Reading the swaps in a minibinder interface

The target is a RapZ C-terminal domain-containing protein from Nocardiopsaceae.

Target sequence: MQDVHVISFGYLHGDAPDDAHLVADLRDHFLNPAPHLPNLVFPDARVREHVLATPGVSALAEALVAAAEALVAGPGTEDVVLAVGCSGGEHRAPTVARDVAERLRGRGHTVDLAHRELRGHADHGQDRGEGRPARPV

Starting minibinder: HLTESEKRELAAQVYQIYEIESEELRAQMAAVRRAGGEDAEERLARLRAEEEALRVRLEAIIDAILQ

Computed backbone of the complex, before any changes:
């Protein structure tokens, strides 16, 4: 059975994972919340609320779910890798990635969620796009 | 002599500053794409080079902080 791997990342820390089948780049169309949320990062509830209230974000999350499901429905048996990126990888990308993962799980998919920039330490060049969540809630 | 926690805090502040600068460069690229013109590809290439230089400088600063 295919798994879906959802990976959040920050372009300032490195490129999107090389093995991603789908990449959502959040940088240019969704407001960076950092100026309004100083020193706050995912998973703070205020970050989540701000990001999910951004016009277009929920529609994008649903479209990403549909895109991942289309790949799962295909005859290929490879796992699906969906990468969601913003600039720093600490506000927009992890919020959207979790929302997509929750939607996919609610639809019956096995989902592995990882936040590339939030694995306890920001190790430069060592944070590779592993598809495993650090701490499932 | 910074603690590991102080190094992380300083690095986070540097990332926030560079995030703003990166967004400015990306807004300039979008403006060039909208305007178009004969030199649009050359101007985009210049801005992409600036963005790459920003990433390289950021990596060097972060490495120095966390060393």

All structures and binding effects here are computed predictions, not experimental measurements.

Problem: The starting design is the first incumbent. What does Arg26Asp, in its first helix, do?

Solution: The swap is predicted to be deleterious. Arg26 forms salt bridges with target Asp25 and Asp28 and lies against target Arg27 despite their like charges. The candidate cannot be placed reliably, perhaps because the new aspartate repels those two acids.

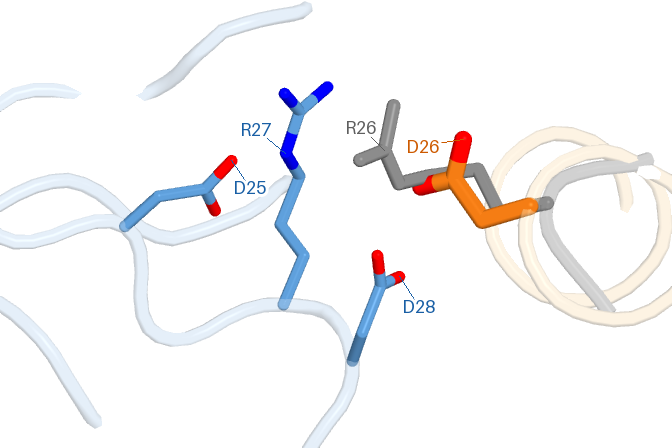
Arg26Asp is overlaid on the incumbent's pose, with the old side chain gray, the new one orange, and target Asp25, Arg27 and Asp28 blue. Only one of the repeated predictions is pictured each time, with dashes for its possible hydrogen bonds; the discussion ignores those that don't recur across predictions.

Problem: How does Leu58Asn, in the binder's second helix, fare?

Solution: The candidate is expected to be a weaker binder. Leu58 rests on target Leu12, whereas the asparagine version has no dependable pose. A polar amide probably makes a poor partner for that hydrophobic side chain.

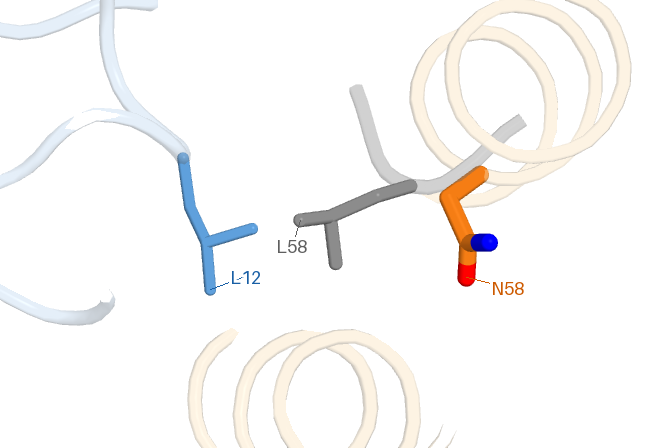
Leu58Asn is shown with target Leu12.

Problem: What follows from pairing Glu9Asn with Ser22Tyr in the first helix?

Solution: The pair is predicted to be neutral and is not kept. Neither residue at position 9 holds a lasting contact. Ser22 only grazes target Leu12 and Ser87, while tyrosine packs against both and against target Arg27, which it also hydrogen-bonds. The binder shifts, and the added contacts bring no net gain.

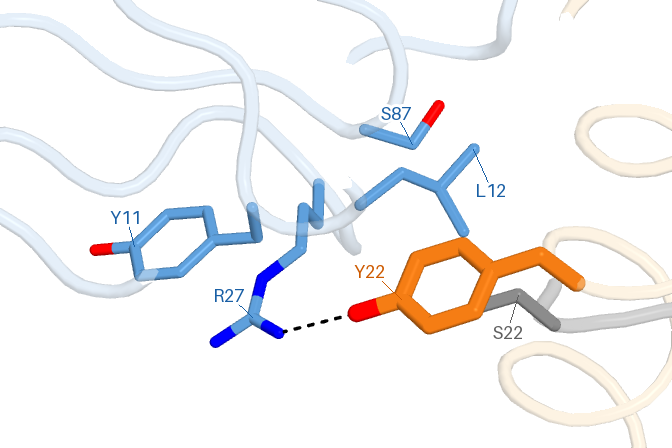
Ser22Tyr appears among target Tyr11, Leu12, Arg27 and Ser87.

Problem: What does Glu9Gln do alone?

Solution: It is level with the incumbent by the score, so the starting design stays. Neither side chain engages the target steadily, which may explain why the charge matters little. Binder Tyr15 picks up a contact with target Pro136, without evident benefit.

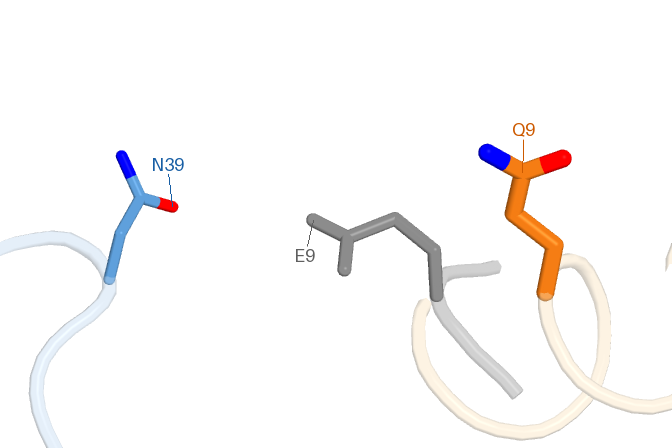
Glu9Gln is drawn with target Asn39.

Problem: How does the complex respond to Glu23Gly, in the first helix?

Solution: The swap is predicted to stabilize it greatly, and this candidate becomes the incumbent. Glu23 packs against and hydrogen-bonds to target Asn32 and forms a salt bridge with target Arg92. Glycine keeps none of this, and the binder repositions. Its Tyr15 gains packing on target Gly88, and its Tyr18 on target Leu12 and Ser87. Meanwhile, binder Glu19 loses its hydrogen bond to target Asn32 and its packing on Ser87, and binder Leu58 leaves target Leu12. Removing the glutamate may let the whole helix settle more favorably.

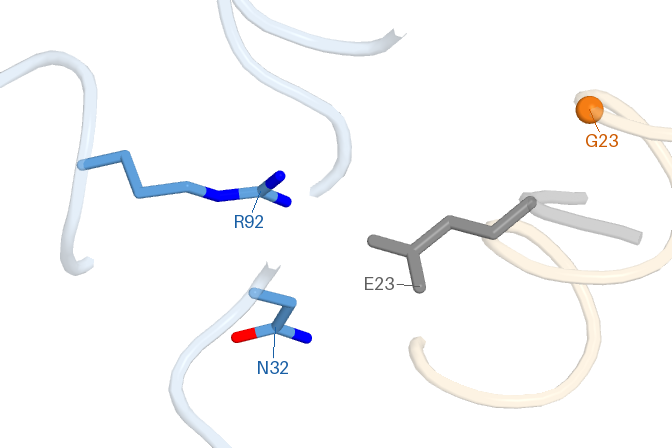
Glu23Gly is shown with target Asn32 and Arg92.

Problem: What is the effect of Arg8Lys with Tyr18Trp, both in the first helix?

Solution: The candidate is far inferior by the score. Arg8 has no steady partner, but Tyr18 nestles against target Tyr11, Leu12 and Ser87 and hydrogen-bonds to target Arg27. No convincing pose emerges after the swaps. The bulkier indole may not fit, though the two changes are not tested separately.

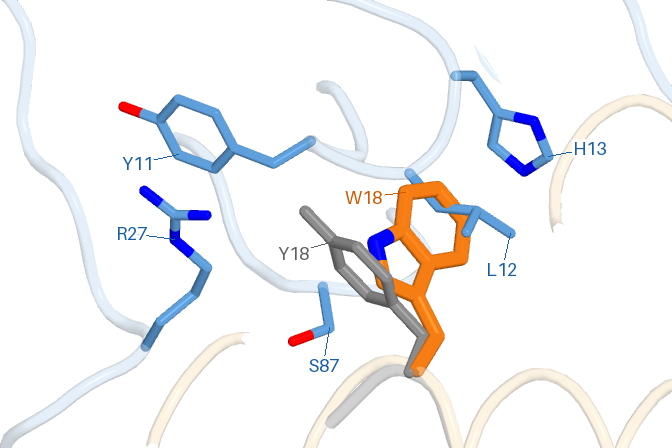
Tyr18Trp is overlaid on the incumbent's pose beside target Tyr11, Leu12, His13, Arg27 and Ser87.

Problem: Glu59Lys reverses a charge in the second helix. What happens?

Solution: The swap is predicted to be beneficial and is carried forward. Glutamate touches and hydrogen-bonds to target His13. Lysine does both and also lies against target Leu12. Its long hydrocarbon stem and polar tip plausibly suit this adjoining pair of hydrophobic and polar residues.

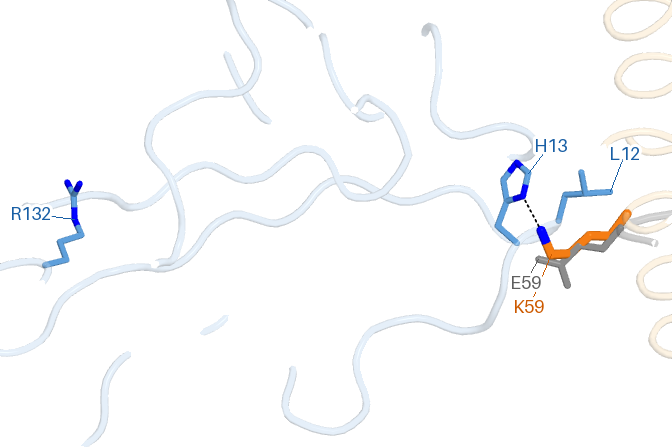
Glu59Lys appears with target Leu12, His13 and Arg132.

Problem: How do Tyr15Leu and Ala30Arg, both in the first helix, fare together?

Solution: The candidate is expected to be a stronger binder and takes over as incumbent. Tyr15 packs against target Leu12 and Gly88 and hydrogen-bonds to His13, while leucine sits on the target's Ser87 and Gly88 loop. Ala30 has no lasting contact, but arginine reaches target Asp28 to form a salt bridge. Either swap, or both, could supply the gain.

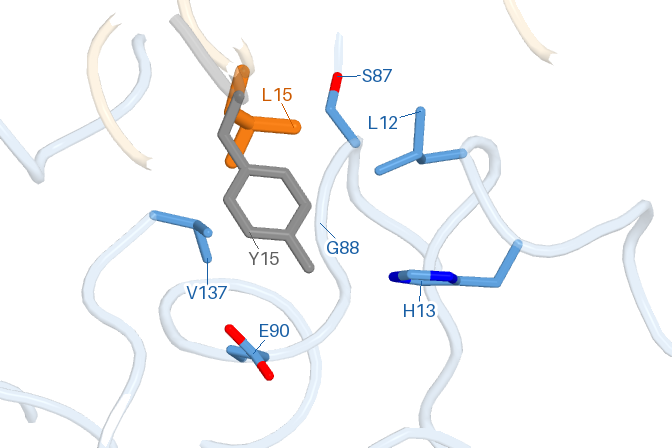
Tyr15Leu is drawn with target Leu12, His13, Ser87 and Gly88.

Problem: What comes of combining Glu9Ala and Lys59Leu, one in each helix?

Solution: Together they are predicted to destabilize the complex. Glu9 now hydrogen-bonds to target Asn39, and alanine retains a link through the backbone. Leu59 keeps lysine's contact with target Leu12 but cannot hydrogen-bond to His13. That loss is a plausible cause, though position 9 may contribute.

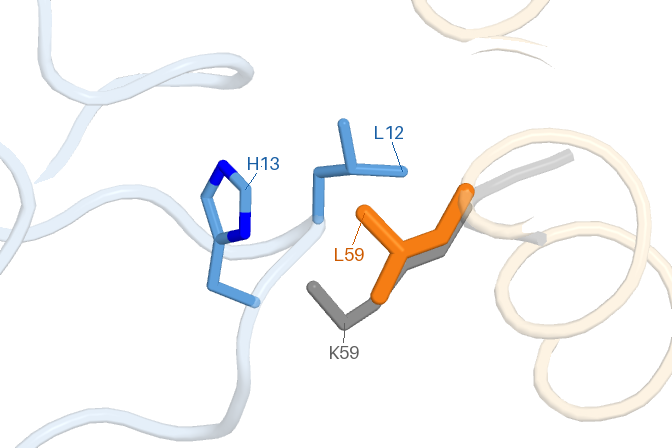
Lys59Leu is shown with target Leu12 and His13.

Problem: What about Ser5Lys and Arg8Lys, early in the first helix?

Solution: The predicted effect is neutral, and the incumbent stays. Position 5 trades a hydrogen bond with target Asn39 for packing against it, while either residue at position 8 merely brushes that asparagine. This edge of the interface appears tolerant.

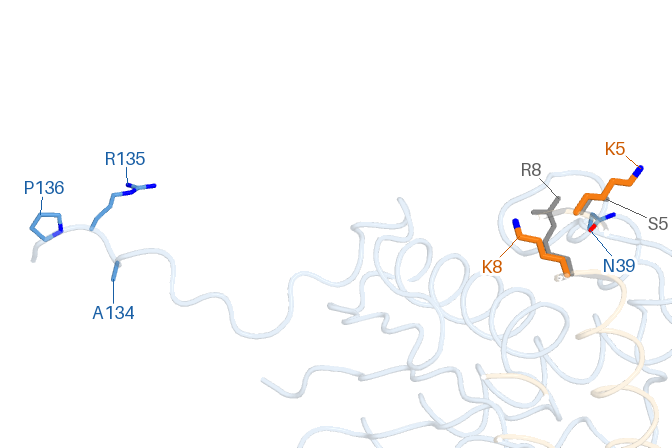
Ser5Lys and Arg8Lys appear with target Asn39, Ala134, Arg135 and Pro136.

Problem: How does Leu15Ser compare with the incumbent?

Solution: It is inferior by the score. Leucine covers target Ser87 and Gly88, whereas serine makes no persistent contact. Glycine leaves a loop's backbone accessible for packing, and the binder's serine is probably too short to take advantage.

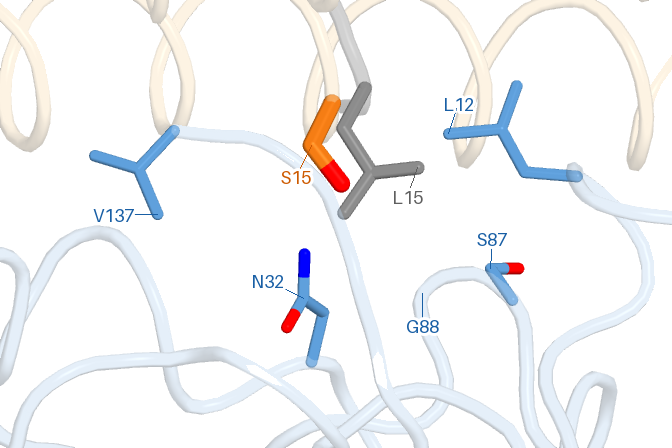
Leu15Ser is drawn with target Leu12, Asn32, Ser87 and Gly88.

Problem: What does Lys59Met do in the second helix?

Solution: A much weaker binder is expected. Methionine packs against target Leu12 and His13 but lacks lysine's hydrogen bond to the histidine. A new hydrogen bond from binder Arg8 to target Asn39 and a salt bridge from binder Asp63 to target Arg135 do not compensate. As with leucine here, the result suggests that the polar tip matters.

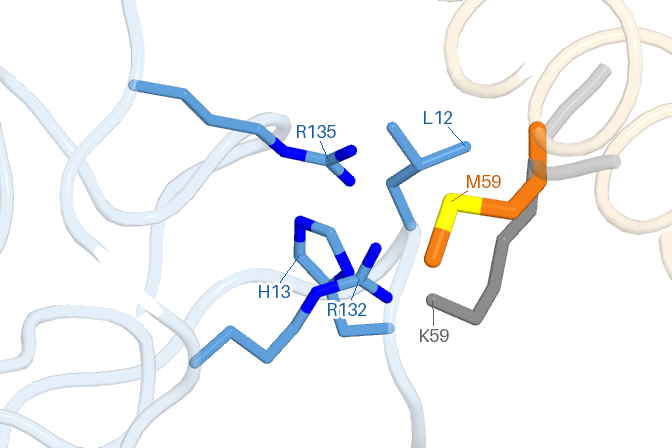
Lys59Met is shown with target Leu12, His13, Arg132 and Arg135.

Problem: Arg26Tyr puts an aromatic ring on the first helix. What is the result?

Solution: The swap is predicted to be strongly deleterious. In the incumbent, Arg26 lies along target Arg27 and pairs with target Asp28. Tyrosine cannot supply that salt bridge, which may be why the candidate finds no reliable placement.

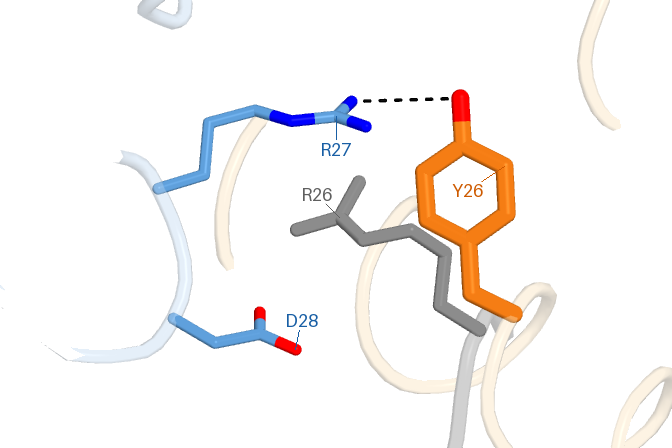
Arg26Tyr is overlaid on the incumbent's pose beside target Arg27 and Asp28.

Problem: How does Tyr18Leu, midway along the first helix, fare?

Solution: It is predicted to destabilize the complex. Tyrosine spans target Leu12 and Ser87, but leucine reaches only Leu12. Binder Ile62 also gains contact with Leu12, apparently too little to replace a ring that bridges two target loops.

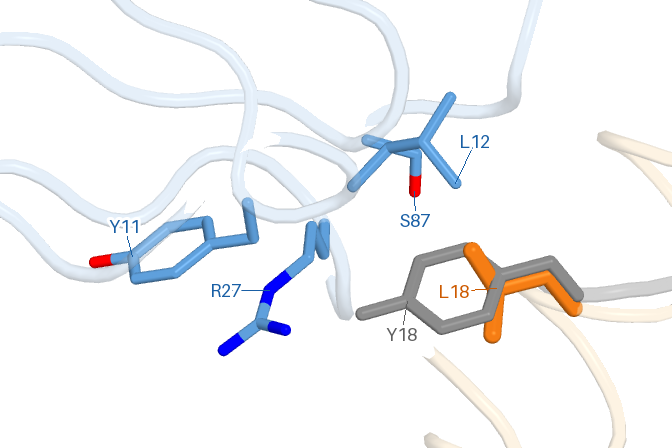
Tyr18Leu appears with target Tyr11, Leu12, Arg27 and Ser87.

Problem: What happens when Arg8Leu accompanies Tyr18Met?

Solution: By the score, this candidate is far inferior. Position 8 only skims target Asn39, before and after. Met18 keeps target Leu12 and loses Ser87, although binder Glu19 now packs against that serine. The missing ring is a likely factor, but the swaps' shares cannot be separated.

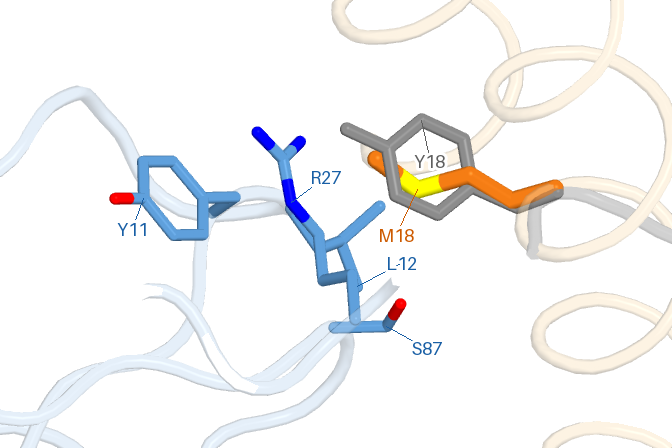
Tyr18Met is drawn with target Tyr11, Leu12, Arg27 and Ser87.

Problem: What is the effect of Tyr18Val alone?

Solution: The candidate is expected to be a far weaker binder. Valine touches target Leu12 but misses Ser87, and binder Glu19 loses its hydrogen bond to that serine too. Valine's short reach and lower helix propensity may explain why it costs more than leucine.

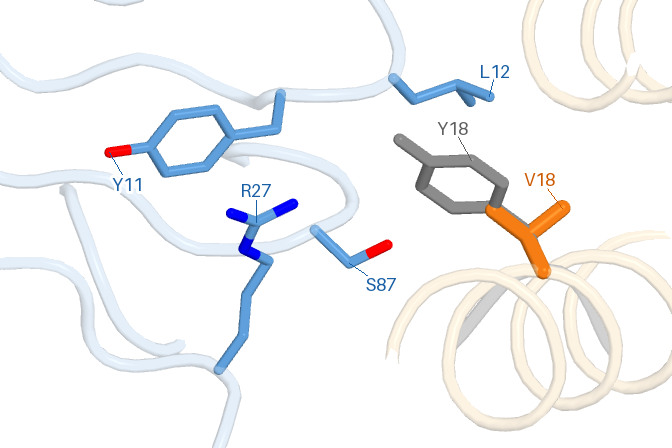
Tyr18Val is shown with target Tyr11, Leu12, Arg27 and Ser87.

Problem: How do Arg8Gln and Arg26Glu fare as a pair in the first helix?

Solution: They are predicted to destabilize the complex severely. Arg8 scarcely meets target Asn39, whereas Arg26 contacts target Arg27 and Asp28. The candidate has no trustworthy pose. An acid facing Asp28 is the likelier cause, consistent with the other swaps at position 26, though it is not isolated here.

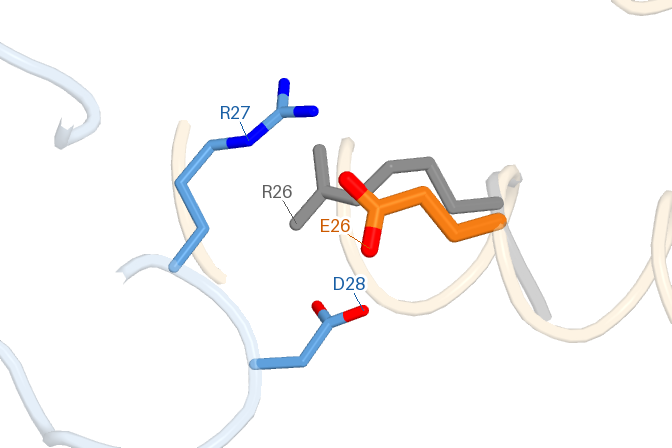
Arg26Glu is overlaid on the incumbent's pose beside target Arg27 and Asp28.

The best design overall carries Tyr15Leu, Glu23Gly, Ala30Arg and Glu59Lys. It is far superior to the start by the score, and its interface is predicted with confidence.

Final sequence: HLTESEKRELAAQVLQIYEIESGELRAQMRAVRRAGGEDAEERLARLRAEEEALRVRLKAIIDAILQ

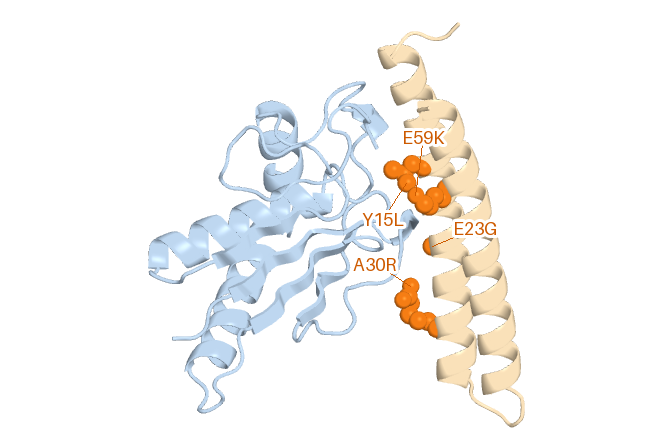
The final complex shows the target in pale blue and the binder in pale orange, with side chains that differ from the start as orange spheres.

The predictions favor a binder that covers the target's Leu12, Ser87 and Gly88, with tyrosine at position 18 and a substantial hydrophobic side chain such as leucine at 15. They favor lysine at 59, which both packs against target Leu12 and hydrogen-bonds to His13, and glycine over glutamate at 23.

Complementary charges surround this patch. Binder Arg26 and Arg30 pair with target Asp28, binder Glu51 with target Arg27, and binder Glu19 with target Arg92, though only Arg26 is tested alone. Further modelled hydrogen bonds join binder Gln16 to target Asn32, binder Arg55 to the backbone of target Leu12, and binder Ser5 and Glu9 to target Asn39.

The predictions disfavor an acid or tyrosine at binder position 26, aliphatic residues and probably tryptophan at 18, serine at 15, a purely hydrophobic side chain at 59 and, in the starting pose, asparagine at 58.